The starting design is a 73-residue minibinder with three helices, and it lays the second of them against a largely helical surface of its target, the bacterial flagellar protein FlgN.

Target sequence: MANLNELIELLDQQCGDYRAMYSVGLKQRDCVEREDLTGLELAFTRMQELMDRVRLRQRRIPDLGDDRPALASRLETMRNLLYELEDLRSHTQAQAEKLLVQTRGEMRQMGQGRRAYRNDPGARSGTARLYDGVR

Starting binder sequence: MSEETRELYEEVLELKEELKEKLKEKGLPFPDALFQDFQHKVDRNQLNEDEEQLEKDLEEMKKIVEEMIKEVD

In silico complex, binder last:
Amino acid sequence: MANLNELIELLDQQCGDYRAMYSVGLKQRDCVEREDLTGLELAFTRMQELMDRVRLRQRRIPDLGDDRPALASRLETMRNLLYELEDLRSHTQAQAEKLLVQTRGEMRQMGQGRRAYRNDPGARSGTARLYDGVR
Amino acid sequence: MSEETRELYEEVLELKEELKEKLKEKGLPFPDALFQDFQHKVDRNQLNEDEEQLEKDLEEMKKIVEEMIKEVD
Repeated sequence: MANLNELIELLDQQCGDYRAMYSVGLKQRDCVEREDLTGLELAFTRMQELMDRVRLRQRRIPDLGDDRPALASRLETMRNLLYELEDLRSHTQAQAEKLLVQTRGEMRQMGQGRRAYRNDPGARSGTARLYDGVR
Repeated sequence: MSEETRELYEEVLELKEELKEKLKEKGLPFPDALFQDFQHKVDRNQLNEDEEQLEKDLEEMKKIVEEMIKEVD
């Protein structure tokens, strides 16, 4: 179905959305720092829209096969954007959750405040495995 | 993604929906930031084809959500 030009277009669209996600992540950070709840809610909604769009488009990207070498630069760009976004979010995620919970009522004020914490916040794979499809 | 990993992911999503319903019943807020971060990690690990890390993150999220459900009950 997809030829190389179609794959290039799909990956360019993914990169564009990943860049938009990074911009929204910066906005999330700024909103957290200013305790701007309205802005934070809007940024969360926008981030979710972008993530859903990326996931839906991912379903259209088949196994790259022999086209993988021609797409390697775009795949590397996508990986770099995701790692940069992850680093950005790791600094703001807990504070964002706190603000959202406080405004909507505390989820566990009676429940001892057991909040999820990531076991491995710095888990980057040093081994780059190329994308395996869209399902 | 292996069938085992896919089944684990679906299990986490089912627990997420269970938590959402329980919190709604009690008028408590849903932790949107936690689950948005989770979605990001799943997408990143799938892009990197890092099944081992994906399984670790899924098992950790499962434990976290199960704990939260227990605390809400």

Nothing here was measured: all structures and effects on binding are a model's predictions.

At the beginning of binder helix 2, Asp32 forms a salt bridge with target Arg104, and Ala33 rests against target Phe44. Binder Gln36 lies among target Phe44, Met47 and Met51, while binder His40 meets target Leu82, Leu85 and Glu86. Binder Asp37, Asp43 and Arg44 pair with target Arg89, Arg55 and Glu86, respectively, and binder Leu47 covers target Met78, Arg79 and Leu82. Each step mutates the running best, which at first is this design.

## Step 1: p.Gln36Arg

The mutation p.Gln36Arg is predicted to be very harmful. Binder Gln36 fits against the target methionines while hydrogen bonding to target Gln48, Arg89 and the Phe44 backbone. The variant cannot be placed reliably, perhaps because arginine is too long and brings positive charge near target Arg89.

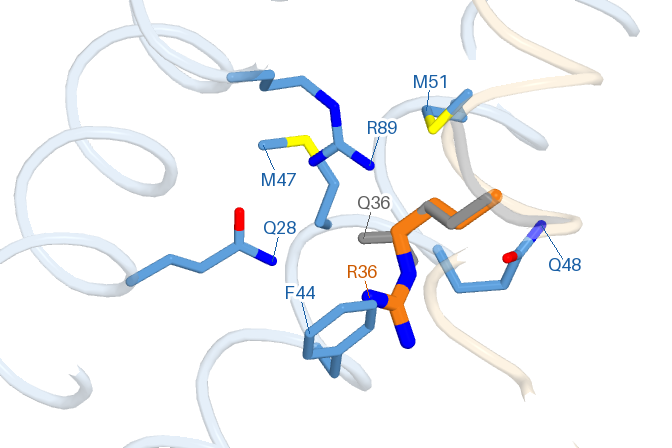
The p.Gln36Arg variant laid onto the earlier pose near target Phe44, Met51 and Arg89, with the old side chain gray, the new one orange and target residues blue. The close-ups each come from a single predicted structure, whose polar contacts are dashed; the description keeps to bonds found in a majority of the models.

## Step 2: p.Pro31Ile

With p.Pro31Ile, the binder underperforms in silico. The loop proline only grazes target Glu97, so it has little contact to lose, yet the variant's position becomes uncertain. Proline restricts the backbone and may help set up the entry into helix 2.

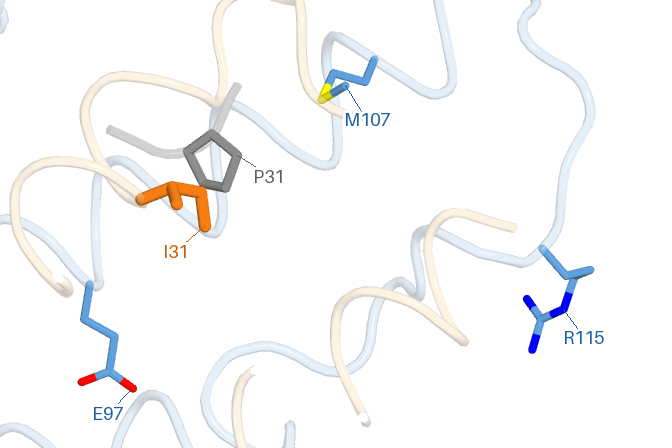
The p.Pro31Ile site with target Glu97, Met107 and Arg115.

## Step 3: p.Glu67Arg

The charge reversal p.Glu67Arg is predicted to be harmless, leaving the design about level. In binder helix 3, glutamate has no lasting target contact, and arginine just brushes target Gly133. Binder Pro29 and Pro31 gain contacts with target Tyr131, and binder Leu34 with target Val134, to no evident benefit. The starting design remains the running best.

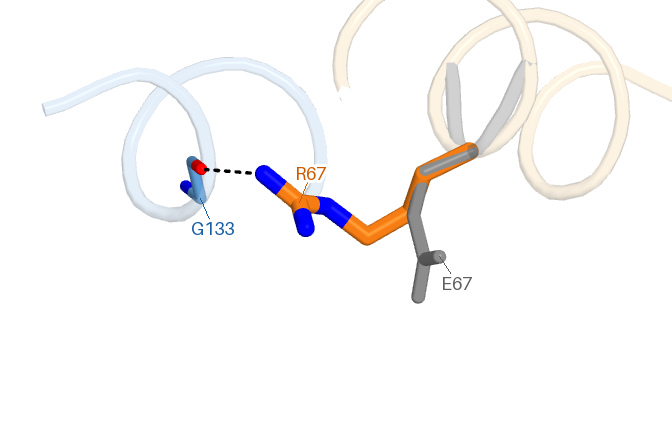
A view of p.Glu67Arg beside target Gly133, with the old binder laid onto the new pose.

## Step 4: p.Met61His

The p.Met61His variant outperforms the start in silico and becomes the running best. Neither side chain at this helix 3 position keeps contact with the target. The binder shifts, however, so that its Glu10 forms a salt bridge with target Arg59 and its Asp32 leans on target Phe44. The benefit is probably indirect, though the contacts do not show how histidine causes the shift.

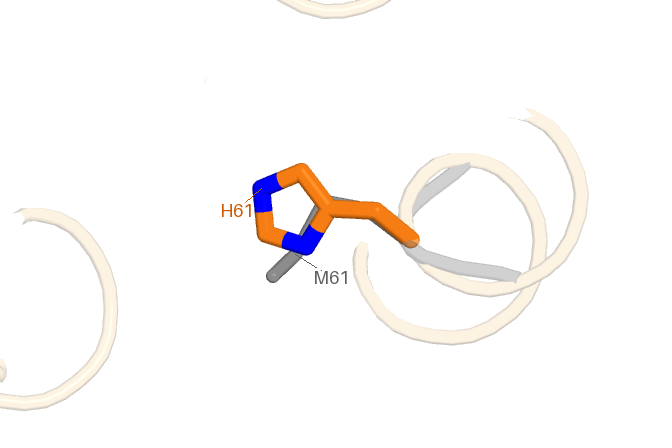
A view of p.Met61His, with the old binder laid onto the new pose and no target residue near enough to draw.

## Step 5: p.Pro29Trp + p.Glu67Asp

Together, p.Pro29Trp + p.Glu67Asp give a large predicted loss. Binder Pro29 lies against target Arg104, whereas binder Glu67 has no steady partner, and the variant finds no dependable placement. A bulky indole may disturb the loop, or aspartate may weaken helix 3; the pair cannot tell us which.

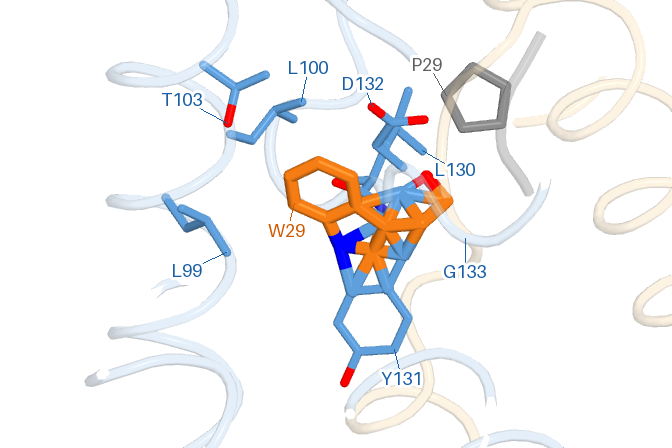
The p.Pro29Trp site with target Leu100, Thr103 and Tyr131.

## Step 6: p.His40Phe

The mutation p.His40Phe is predicted to be harmful. Histidine hydrogen bonds to the backbone of target Leu82, which a phenyl ring cannot do. The new ring reaches target Met21, Met47 and Met51, but the binder moves and loses its salt bridge to target Arg59, its Leu13 contact with target Arg55 and its Gln39 hydrogen bond to target Gln48. These losses plausibly outweigh the added hydrophobic contact.

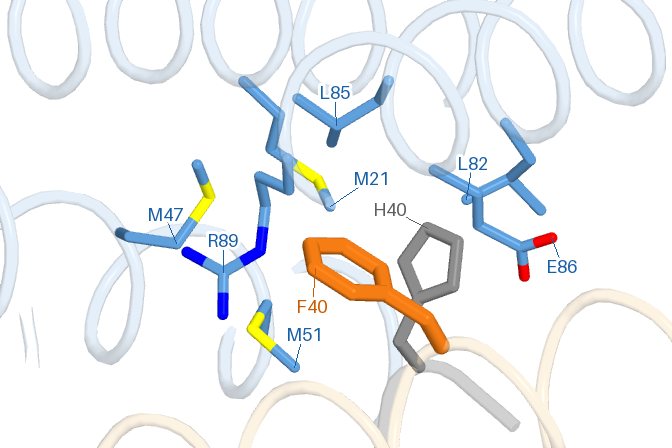
The p.His40Phe site among target Met21, Met47, Met51 and Leu82.

## Step 7: p.Arg44Thr + p.Asn48Ser

The pair p.Arg44Thr + p.Asn48Ser underperforms badly in silico. Binder Arg44 forms a salt bridge with target Glu86, and binder Asn48 hydrogen bonds to target Arg79 and Tyr83. The variant has no trustworthy bound arrangement. Both replacements are polar but shorter, so they may fall short of those partners.

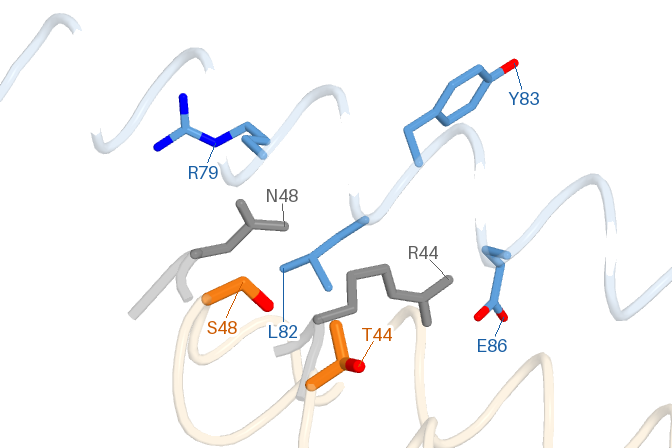
The p.Arg44Thr + p.Asn48Ser sites with target Arg79, Tyr83 and Glu86.

## Step 8: p.Asp32Glu + p.Glu49His

Combining p.Asp32Glu + p.Glu49His is predicted to be very harmful. Binder residue 32 stays against target Phe44 and adds a backbone hydrogen bond to target Glu97. Binder residue 49 trades a salt bridge with target Arg68 for glancing contact, and the shifted binder loses a hydrogen bond to target Gln93. The missing charge pair is a plausible cause, but neither mutation is isolated.

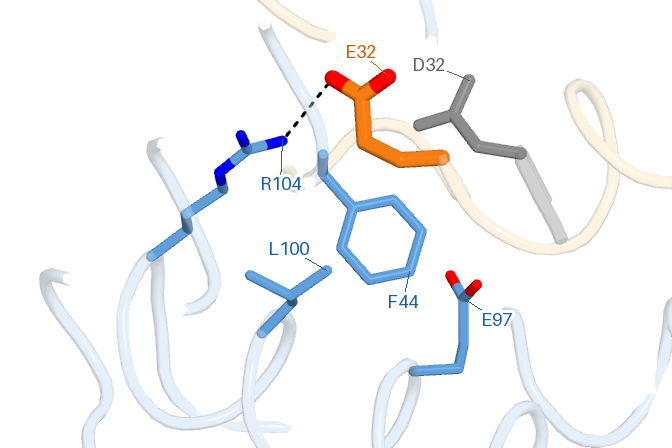
The p.Asp32Glu site with target Phe44, Glu97 and Arg104.

## Step 9: p.Asp32Phe + p.His40Phe

Together, p.Asp32Phe + p.His40Phe give a large predicted gain, and both join His61 in the running best. Binder Phe32 lies against target Phe44 and Gln48, offering an aromatic neighbour a nonpolar face in place of a charge. Binder Phe40 gives up histidine's hydrogen bond but keeps target Leu82, Leu85 and Glu86 as neighbours, adding Met21 and Arg89.

The pose shifts too. Binder Gln36 and Asp43 now hydrogen bond to target Gln28 and Tyr18, respectively, while contacts with target Arg104, Gln93 and the Phe44 backbone lapse. Compare step 6: adding Phe32 turns that predicted loss into a gain. Phe32 has not been tried with His40, so Phe40's own contribution here is unknown.

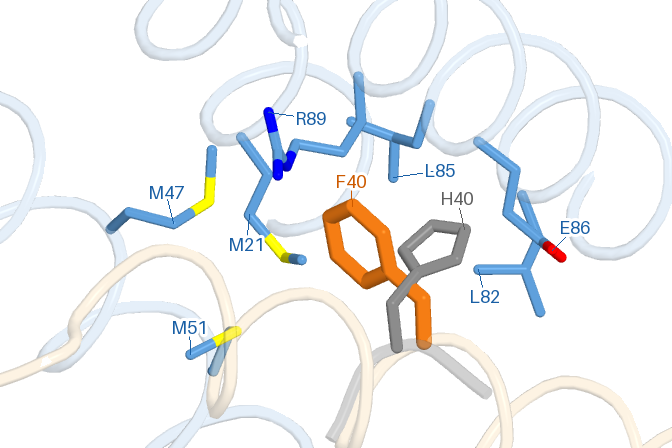
The p.His40Phe site with target Met21, Leu82, Leu85 and Arg89.

## Step 10: p.Glu10Ile + p.Arg44Tyr

The p.Glu10Ile + p.Arg44Tyr variant greatly underperforms the running best in silico. It removes the charges that pair with target Arg59 and Glu86, and its placement is unresolved. These salt bridges may help align binder helices 1 and 2 on the target, although their separate worth is unclear.

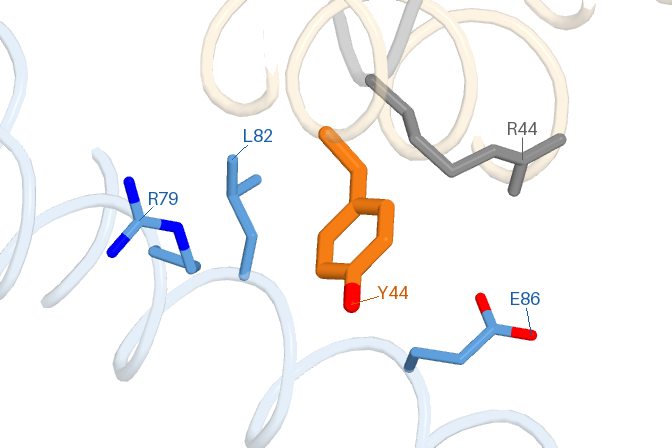
The p.Arg44Tyr site with target Arg79, Leu82 and Glu86.

## Step 11: p.Asp43Tyr

The mutation p.Asp43Tyr is predicted to be harmless but no better, and it is not carried forward. Aspartate hydrogen bonds to target Tyr18; tyrosine instead nestles among target Tyr18, Met21, Met51, Val54 and Leu82 and bonds to the Met51 backbone. Meanwhile binder Phe40 changes methionine neighbours, and binder Asn48 loses its hydrogen bond to target Arg79. There is room for a ring, but gains and losses seem to cancel.

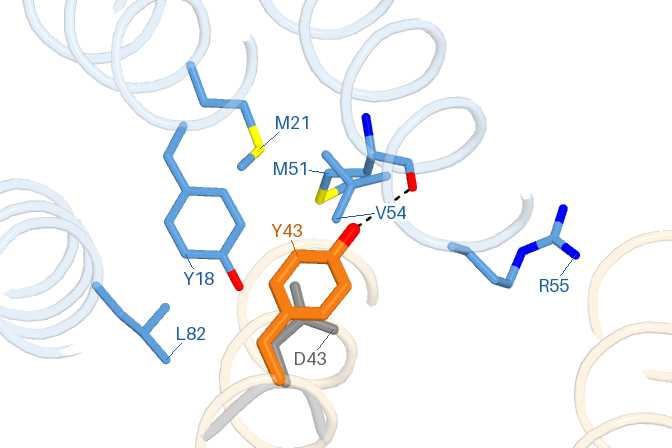
The p.Asp43Tyr site among target Tyr18, Met21, Met51 and Val54.

## Step 12: p.Leu13Ile + p.Gln36Phe

For p.Leu13Ile + p.Gln36Phe, the result is a large predicted loss. Binder Leu13 rests on target Arg55, and binder Gln36 hydrogen bonds to target Gln28 beside Met47 and Met51. No reliable complex emerges for the variant. Phenylalanine cannot make that bond and may crowd the site, though the branching of isoleucine could also matter.

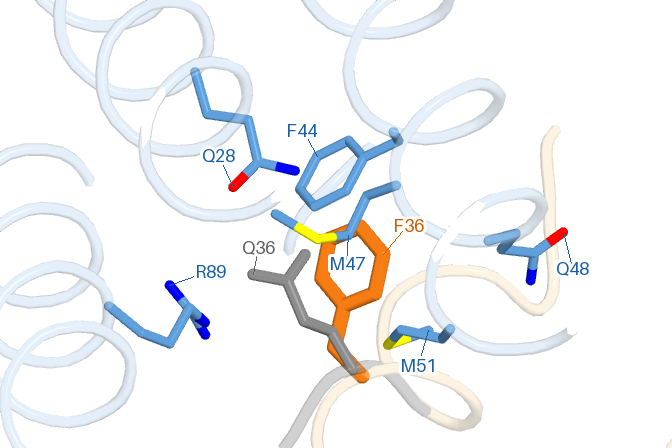
A view of p.Gln36Phe, with the variant laid onto the earlier pose near target Gln28, Met47 and Met51.

## Step 13: p.Phe32Pro + p.Leu34Ile

The pair p.Phe32Pro + p.Leu34Ile is predicted to be very harmful. Proline still meets target Phe44 but misses Gln48, and binder residue 34 has no sustained target contact in either form. The pose shifts, bringing binder Phe40 against target Met47. Losing the broad ring at 32 is a likely cost, though the second mutation may contribute.

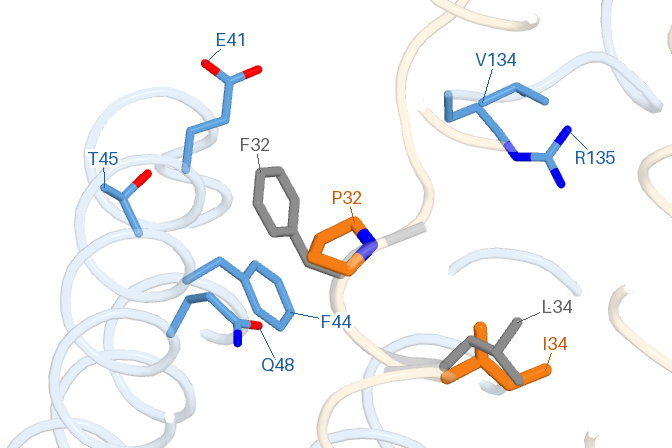
The p.Phe32Pro + p.Leu34Ile sites with target Phe44, Gln48 and Val134.

## Step 14: p.Leu47Pro

With p.Leu47Pro, the design underperforms severely in silico. Leucine supplies nonpolar contact with target Met78 and Arg79, and the variant cannot be positioned with confidence. Proline has less reach and lacks the backbone amide hydrogen a helix uses, so it probably distorts this end of helix 2.

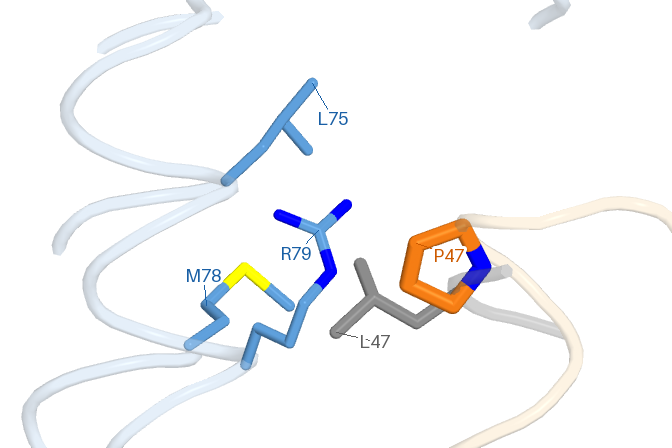
The p.Leu47Pro variant laid onto the earlier pose near target Leu75, Met78 and Arg79.

## Step 15: p.Phe32Thr

On its own, p.Phe32Thr brings a large predicted loss. The small polar side chain leaves target Phe44 and Gln48 and hydrogen bonds to target Asp132. The binder shifts, gaining hydrogen bonds to target Arg89 and the Phe44 backbone but losing the one to Gln28, along with the Arg59 salt bridge. This suggests that the ring helps hold the whole binder in position.

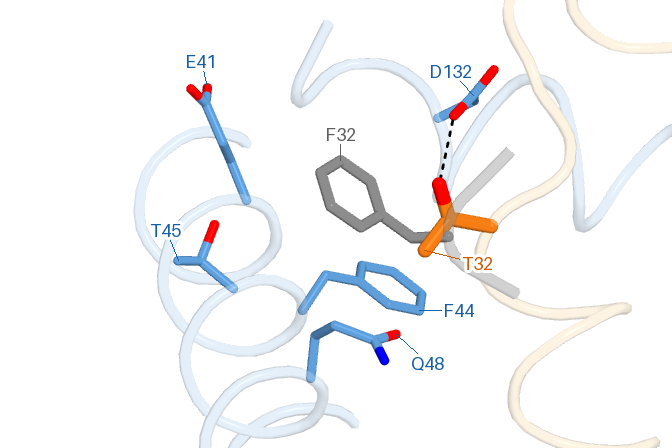
The p.Phe32Thr site with target Phe44, Gln48 and Asp132.

## Step 16: p.Phe32Leu

The mutation p.Phe32Leu is predicted to be very harmful. Leucine keeps the contact with target Phe44 and loses that with Gln48, with no other contact changes apparent. This clean comparison suggests that hydrophobicity is not enough, and that the site favors the reach and flat face of a ring.

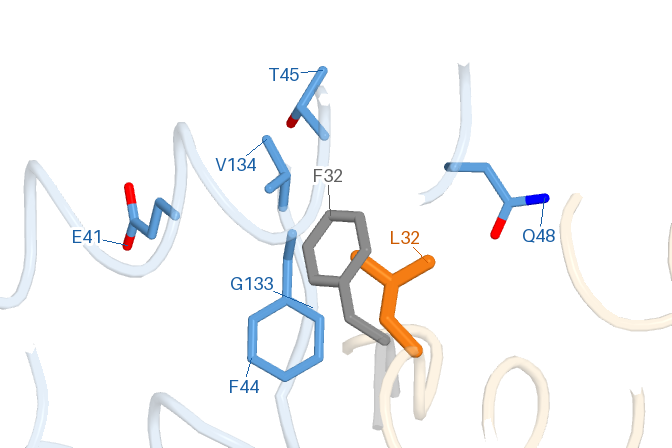
The p.Phe32Leu site with target Phe44, Thr45 and Gln48.

## Step 17: p.Phe32Pro + p.Leu34Phe

The p.Phe32Pro + p.Leu34Phe variant underperforms in silico. Proline again meets target Phe44 without Gln48, while binder Gln36 exchanges its hydrogen bond to target Gln28 for bonds to Arg89 and the Phe44 backbone. The predicted loss is smaller than in step 13, which differs only at binder residue 34. Since Phe34 makes no steady target contact, its influence is presumably indirect.

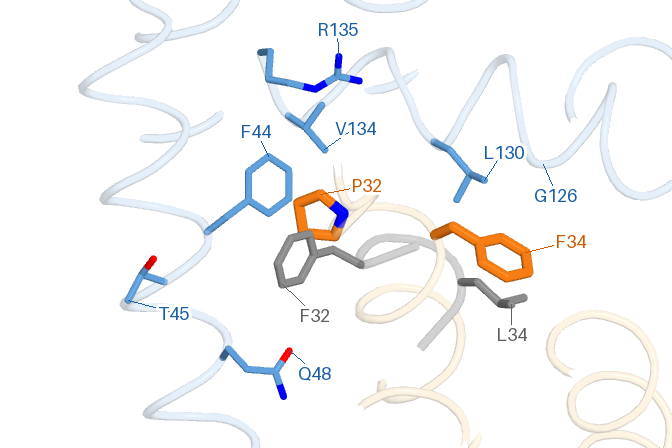
The p.Phe32Pro + p.Leu34Phe sites with target Phe44, Gln48 and Leu130.

## Step 18: p.Phe32Val + p.Ile64Val

Combining p.Phe32Val + p.Ile64Val produces a large predicted loss. Binder Val32 reaches target Phe44 but not Gln48, and binder Tyr9 parts from target Arg55. Binder residue 64 stays off the interface. The result fits a preference for a ring at 32, although trimming residue 64 might also loosen the binder's fold.

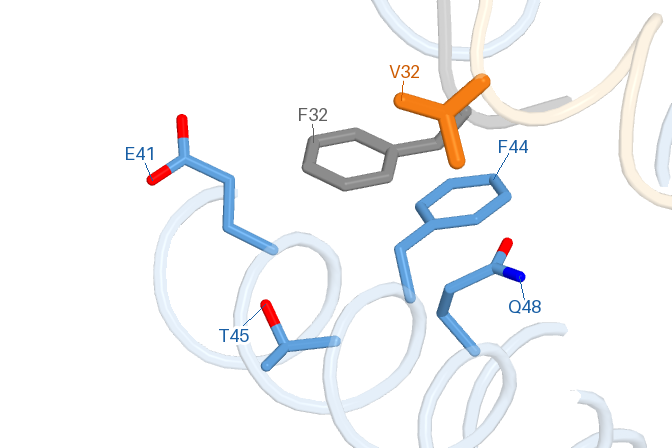
The p.Phe32Val site with target Glu41, Phe44 and Gln48.

## Step 19: p.Gln36Arg

Made on the present running best, p.Gln36Arg is predicted to be very harmful. Glutamine here bonds to target Gln28 and lies against Met47 and Met51; with arginine, the binder's placement is again uncertain. As in step 1, a long, charged side chain seems ill suited to this partly nonpolar site.

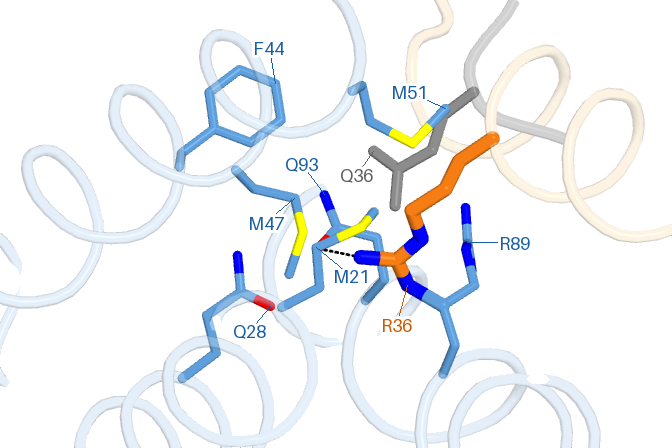
The p.Gln36Arg site with target Gln28, Met47, Met51 and Arg89.

## What the predictions favor

The overall best is the design from step 9, p.Asp32Phe + p.His40Phe + p.Met61His, a large predicted gain over the start with a confidently modelled interface.

Final binder sequence: MSEETRELYEEVLELKEELKEKLKEKGLPFPFALFQDFQFKVDRNQLNEDEEQLEKDLEEHKKIVEEMIKEVD

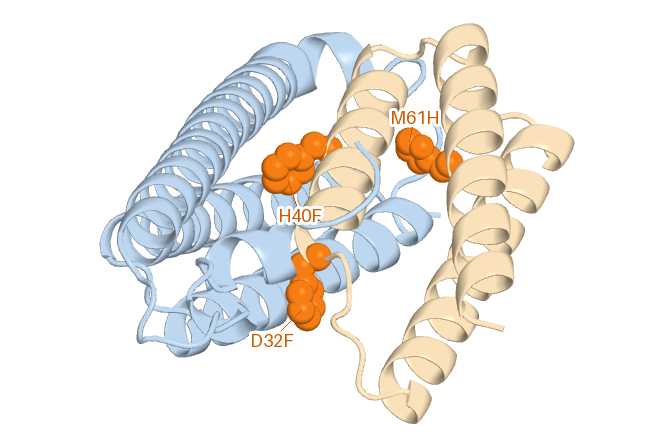
The whole final complex, with the target pale blue, the binder pale orange and side chains that differ from the start as orange spheres.

The predictions favor an interface carried by binder helix 2. The clearest preference is phenylalanine at 32, spanning target Phe44 and Gln48. Position 36 suits a neutral amide that can bond to target Gln28 beside the methionines, and position 47 suits leucine against target Met78. Phenylalanine at 40 fits by target Leu82 and Leu85, but is favored only in company with Phe32. Position 43 accepts aspartate or tyrosine, and binder His61 appears to help indirectly.

Around this core, the best design keeps binder Glu10, Asp37, Arg44 and Glu49 opposite target Arg59, Arg89, Glu86 and Arg68, though none of these salt bridges was tested alone. The predictions argue against smaller, nonaromatic replacements for Phe32, arginine at 36, proline at 47, replacing the loop prolines before helix 2, and stripping away those matched charges.